Substitutions in a nanobody directed at a TIGR02449 family protein

The nanobody (VHH) covered a helical surface of a TIGR02449 family protein from Enterococcaceae, where aliphatic side chains lay among glutamates and lysines. Every structure and every effect on binding described here was computed, not measured.

Target sequence: MSRYELTELLSAKKSLESTLRKIEQAVLSLEEKQKNGKNLKSQITLSKERIKALTLAVELINAEIKKVS

Starting nanobody: EVQLVESGGGVVQPGGSLRLSCAASGFTFRKYYMHWVRQAPGKGPEWVSSIGSIIGMTLYADSVKGRFTISRDNSKNTLYLQMNSLRPEDTALYYCARTELGTSSDEVGRGGADYSSQGTLVTVSS

Computed backbone of the complex, before any changes:
Amino acid sequence: MSRYELTELLSAKKSLESTLRKIEQAVLSLEEKQKNGKNLKSQITLSKERIKALTLAVELINAEIKKVS
Amino acid sequence: EVQLVESGGGVVQPGGSLRLSCAASGFTFRKYYMHWVRQAPGKGPEWVSSIGSIIGMTLYADSVKGRFTISRDNSKNTLYLQMNSLRPEDTALYYCARTELGTSSDEVGRGGADYSSQGTLVTVSS
């Protein structure tokens, strides 16, 4: 018996992928600003940790989707 | 024009190694996720490995974990797959693919990649 509904897994995955895309695009912009002399190292580092966490969460959801589909 | 051109395929004995390369042009390589996909004779596409753009996080199919290593060199716009301890079941057409940021591994080979290479054949037989 599945602990999760497929529709809820797909919805969560889509939401996290959207958030991941936005954060990654923001980091690319921050890295360009840092090349122009702004000190953004801690903001970039925090964002990279969030990217790692979201990537892992999406892959865990993918594993759960495989169990129920 | 977006291009992905792979090389390095060939015939190798079981237990051998090969290194595949995928040269990218026509786009900003570091802004995309990159993937390897394989298709064995008579079978559908099988995702092999992915590498992210920003943090370079790597993911592997269970069937290749510990034997294959994905890497990228953004200064050379090139994606790599180091394949060690090759087995006859690794025989397939291998191709590389790109996806937008945030695309998960399960979408690759199911229409989620916006560009894919034509493929290079890897044959593992004695």

Residues were numbered sequentially along each chain, not by an antibody scheme. Each candidate was made from the running best, initially the starting nanobody, and compared with it.

1. With S104Q, the modelled complex seemed more loosely bound. Binder Ser104 had hydrogen-bonded to target Lys13, Glu17 and Asn62, whereas glutamine only rested against target Glu17 and Val58. Neighbouring binder Ser105 also lost its backbone hydrogen bond to target Glu59, suggesting that the longer side chain displaced the loop.

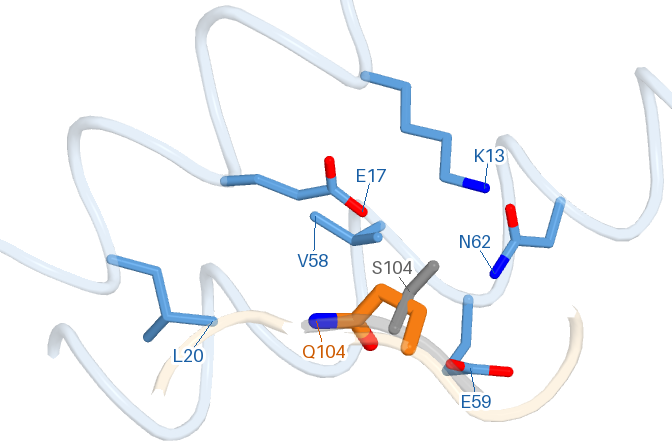
S104Q is shown with the old side chain in gray, the new one in orange, and target residues including Lys13, Glu17 and Asn62 in blue. Each close-up shows one of several predicted models, with close polar atoms joined by dashes; the discussion ignores those that don't recur across predictions.

2. The binder carrying E107Y was predicted to roughly match the running best in binding the target. Tyrosine removed a negative charge near target Glu17, hydrogen-bonded to that residue and lay against target Lys13. Binder Asp106, however, lost its hydrogen bond to target Asn62, which may have offset the gain. The substitution was not kept.

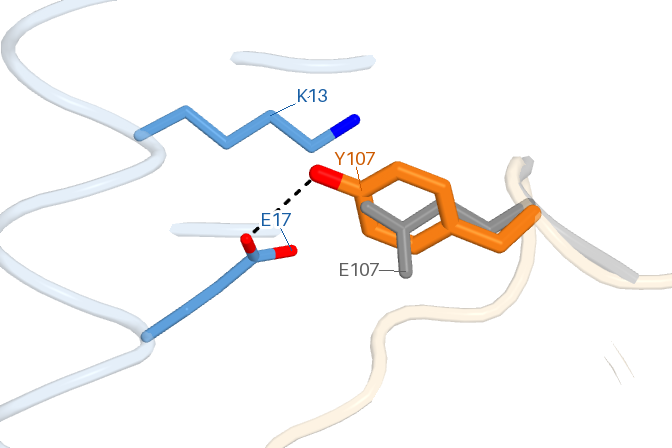
E107Y is shown beside target Lys13 and Glu17.

3. The variant with I54Q and D106Y was predicted to bind far less strongly. Binder Ile54 had nestled among target Glu24, Val27, Leu28, Lys48 and Ile51, while binder Asp106 had formed a salt bridge with target Lys13. Neither new residue could be placed reliably. Putting an amide on a largely hydrophobic patch and removing a charge pair were both plausible costs, but they could not be separated.

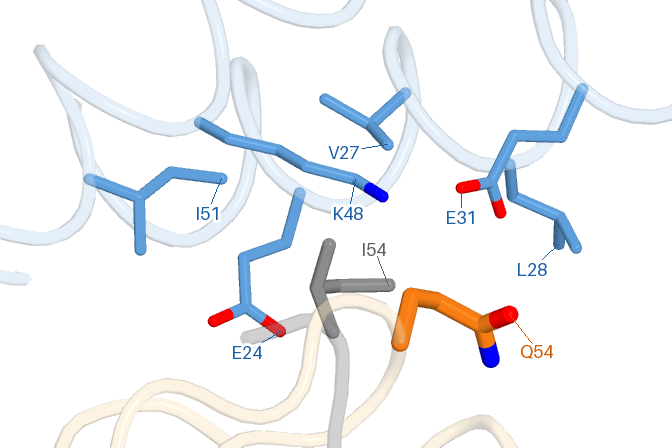
I54Q is shown among target residues including Val27, Leu28 and Ile51.

4. With Y33V, the modelled complex seemed much more loosely bound. Binder Tyr33 had leaned on target Glu24 and hydrogen-bonded to it. The variant gave no dependable binding geometry, but a short, nonpolar valine presumably left that carboxylate without one of its partners.

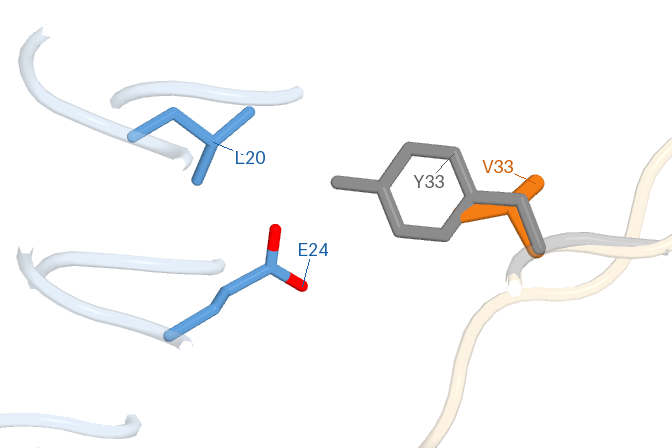
Y33V is laid onto the earlier design's pose, beside target Leu20 and Glu24.

5. The G52N variant was expected to bind more strongly, and it became the running best. Binder Gly52 had made no lasting contact, whereas asparagine hydrogen-bonded to target Glu24. An additional donor for this carboxylate apparently outweighed the loss of contact between binder Ile54 and target Lys48.

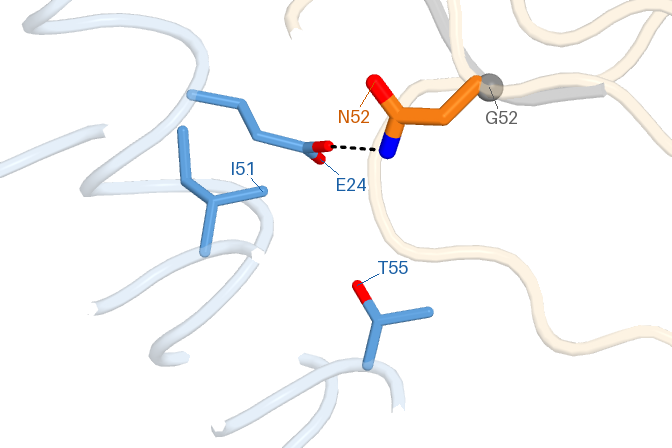
G52N is shown with target Glu24, Ile51 and Thr55.

6. Carrying Y33H, the binder outperformed the running best in predicted binding, and the substitution was carried forward with G52N. Histidine kept the hydrogen bond to target Glu24 without tyrosine's packing against it. Binder Arg30 gained a salt bridge with target Glu32 but approached the like-charged target Lys35. Binder Asp106 no longer sat close to target Glu17, and binder Ser104 lost its hydrogen bond to target Lys13. A smaller ring that still bonded may have let the interface settle, though these mixed changes pointed to no single cause.

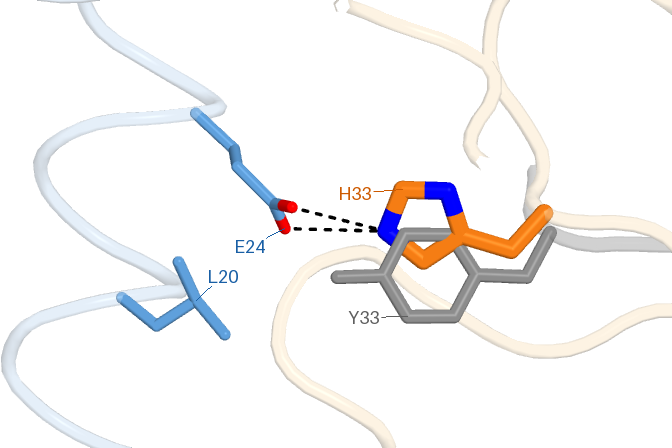
Y33H is shown with target Leu20 and Glu24.

7. With M57L, the modelled complex seemed about as tightly bound, so methionine stayed. Binder Met57 had touched target Thr55 and Leu56, while leucine reached only Thr55. The second contact appeared to contribute little.

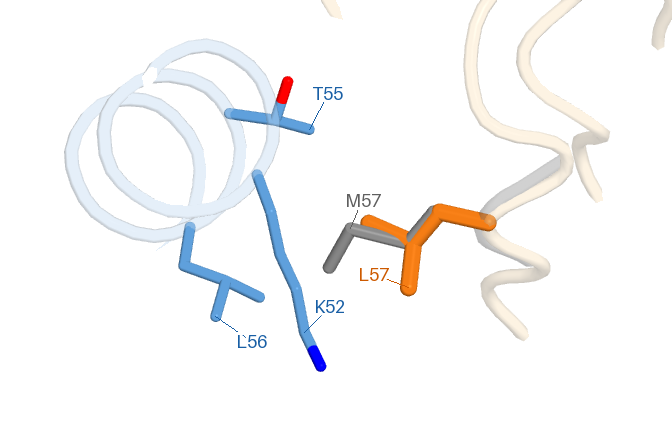
M57L is shown near target Lys52, Thr55 and Leu56.

8. The S104V variant was predicted to bind about as strongly and was not kept. Valine exchanged serine's hydrogen bonds to target Glu17 and Asn62 for packing against target Val58 and Glu59, and binder Met57 gained contact with target Lys52. A compact nonpolar side chain could apparently make up for the lost bonds.

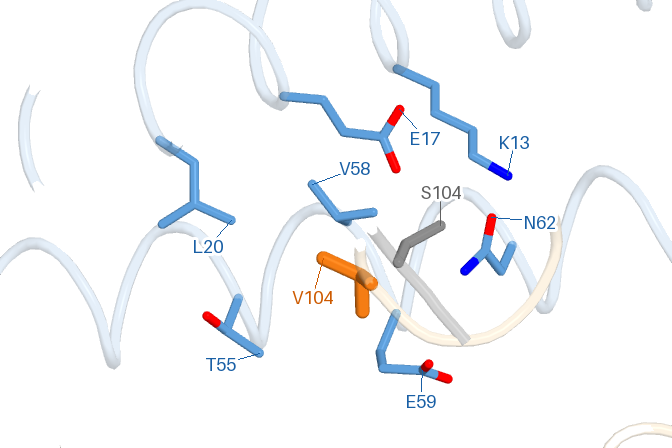
S104V is shown among target residues including Glu17, Val58, Glu59 and Asn62.

9. The binder carrying N52L fell short of the running best in predicted binding. Leucine lay against target Thr55 and could not replace asparagine's hydrogen bond to target Glu24. Although binder Ile54 regained contact with target Lys48, the added packing seemed to be worth less than the polar bond.

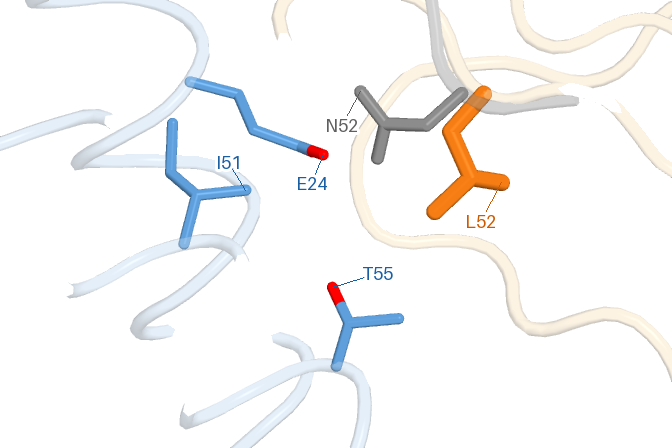
N52L is shown beside target Glu24, Ile51 and Thr55.

10. With K31G, the computed complex seemed about as tightly bound, and lysine was retained. Binder Lys31 had rested on target Leu28, which glycine only grazed. Binder Arg30 moved onto that leucine, leaving both its salt bridge with target Glu32 and its unfavorable position near target Lys35. The neighbouring side chain may thus have stood in for the missing one.

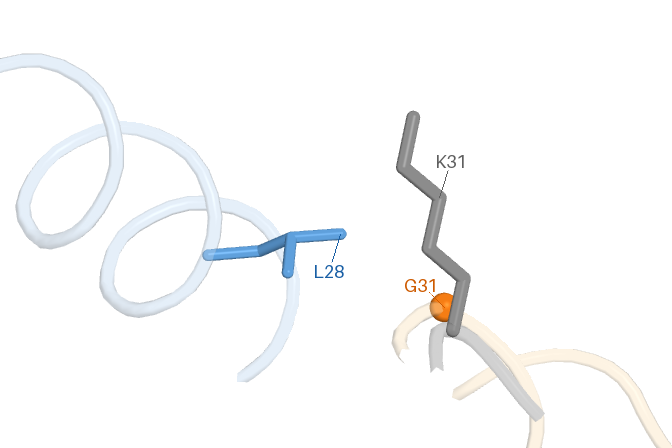
K31G is shown next to target Leu28.

11. The S104R variant was expected to bind less strongly. Arginine stretched across target Glu17, Leu20 and Val58 but made none of serine's hydrogen bonds, and a regained bond between binder Asp106 and target Asn62 did not compensate. Taken with glutamine and valine, this suggested that the position had room for compact side chains but not long ones.

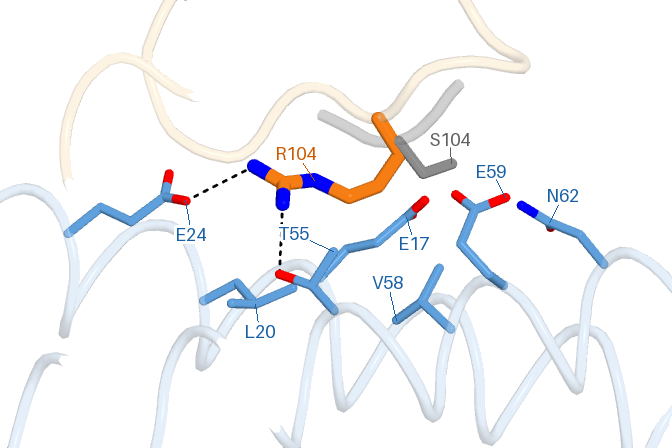
S104R is shown with target residues including Glu17, Leu20 and Val58.

12. The binder carrying S104N and S105E was predicted to underperform the running best. The two serines had hydrogen-bonded to target Glu17, Asn62 and Glu59. Binder Asn104 now only touched target Val58, while binder Glu105 and Asp106 sat near target Glu59 and Glu17, respectively. Binder Arg30 also lost its salt bridge, and binder Asp106 its packing against target Asn62. Charge repulsion and lost bonds were likely causes, though neither substitution was tested alone.

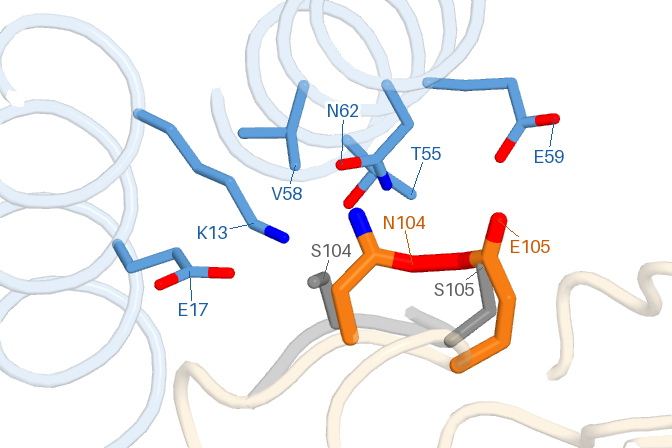
S104N and S105E are shown with target residues including Glu17, Val58, Glu59 and Asn62.

13. With L101T and S105N, the modelled complex seemed more loosely bound. Binder Leu101 had covered target Glu24, Gln25 and Leu28. Threonine gave up target Leu28, touched target Arg21 and hydrogen-bonded to target Gln25, while binder Asn105 preserved the bond to target Glu59. Binder Ile54 and Ser104 regained contacts with target Lys48 and Lys13, respectively. Reduced hydrophobic cover may have mattered, but the contacts did not clearly explain the decline or assign it to either substitution.

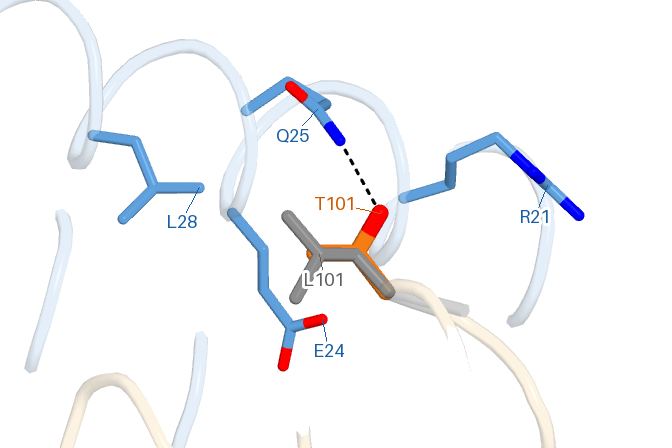
L101T is shown with target Arg21, Glu24, Gln25 and Leu28.

14. The L101R variant was predicted to bind less strongly. Arginine retained all of leucine's partners and added target Arg21, and binder Asp106 gained a hydrogen bond to target Asn62. However, binder Arg30 lost its salt bridge with target Glu32, and binder Lys31 came off target Leu28. The bulky, charged side chain may have disturbed the adjacent basic loop.

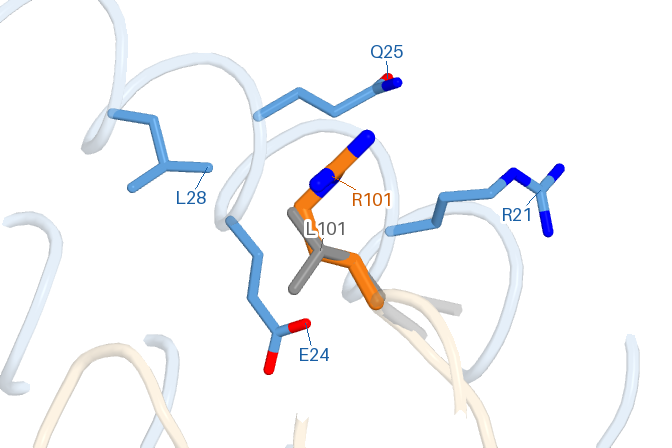
L101R is shown against target Arg21, Glu24, Gln25 and Leu28.

15. Carrying R30S and N52L, the binder fell far below the running best in predicted binding. Leucine again traded the hydrogen bond to target Glu24 for contact with target Thr55. Binder Ser30 made no persistent contact in place of arginine's salt bridge, and binder Arg110 came near the like-charged target Lys13. The decline exceeded that of N52L alone, suggesting that binder Arg30 helped, at least once the asparagine was gone.

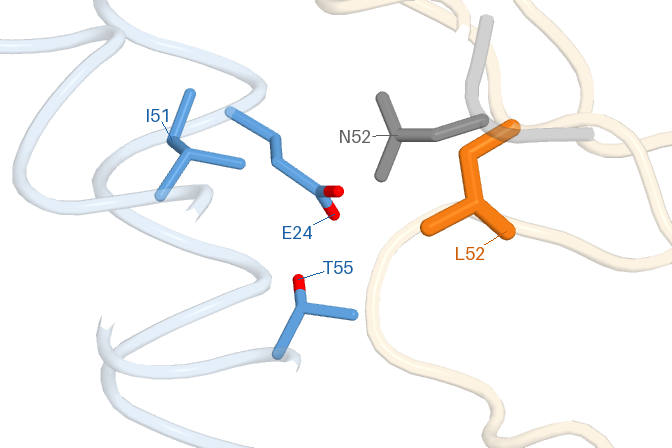
N52L is shown near target Glu24, Ile51 and Thr55.

16. With S53A and E107S, the modelled complex seemed more tightly bound, and both substitutions were kept. Binder position 53 had no stable target contact before or after. Binder Ser107 had none either, but it removed the negative charge beside target Glu17. Relief of repulsion was a plausible explanation, though E107Y had removed the same charge without a net gain and S53A may have contributed indirectly.

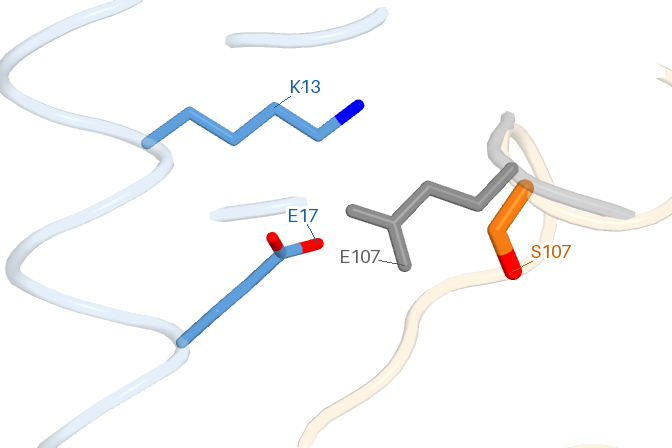
E107S is shown beside target Lys13 and Glu17.

The best design overall carried Y33H, G52N, S53A and E107S. It was predicted to bind far better than the starting nanobody, and its interface was modelled with confidence.

Final nanobody: EVQLVESGGGVVQPGGSLRLSCAASGFTFRKYHMHWVRQAPGKGPEWVSSINAIIGMTLYADSVKGRFTISRDNSKNTLYLQMNSLRPEDTALYYCARTELGTSSDSVGRGGADYSSQGTLVTVSS

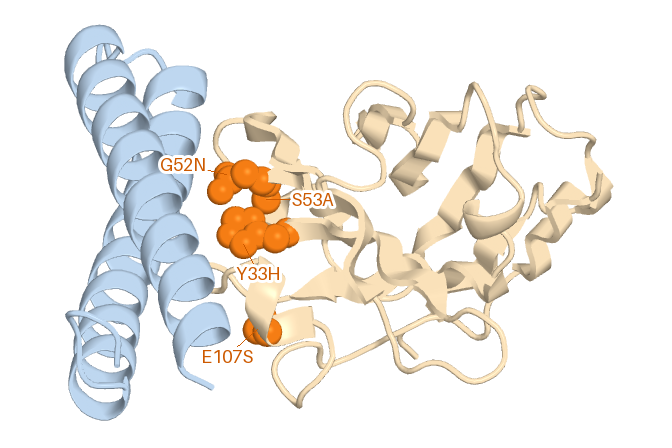
The whole final complex is shown with the target in pale blue, the binder in pale orange, and side chains that differ from the start as orange spheres.

The predictions favored a binder that surrounded target Glu24 with hydrogen-bond donors, here His33, Asn52 and the backbone of Gly102. Around these lay hydrophobic side chains: binder Ile54 on target Val27, Leu28 and Ile51, and binder Leu101 on target Glu24, Gln25 and Leu28. Binder Ile55, Met57 and Leu59 extended this packing, although only position 57 was varied, and it accepted leucine.

Near target Glu17, Glu59 and Asn62, the predictions favored a compact serine or valine at binder position 104, a neutral hydrogen-bonding residue at 105 and possibly a small uncharged one at 107, with binder Asp106 paired to target Lys13. They argued against nonpolar replacements at binder positions 33 and 52, long side chains at 104, arginine at 101 and, less certainly, acidic side chains facing the target's glutamates.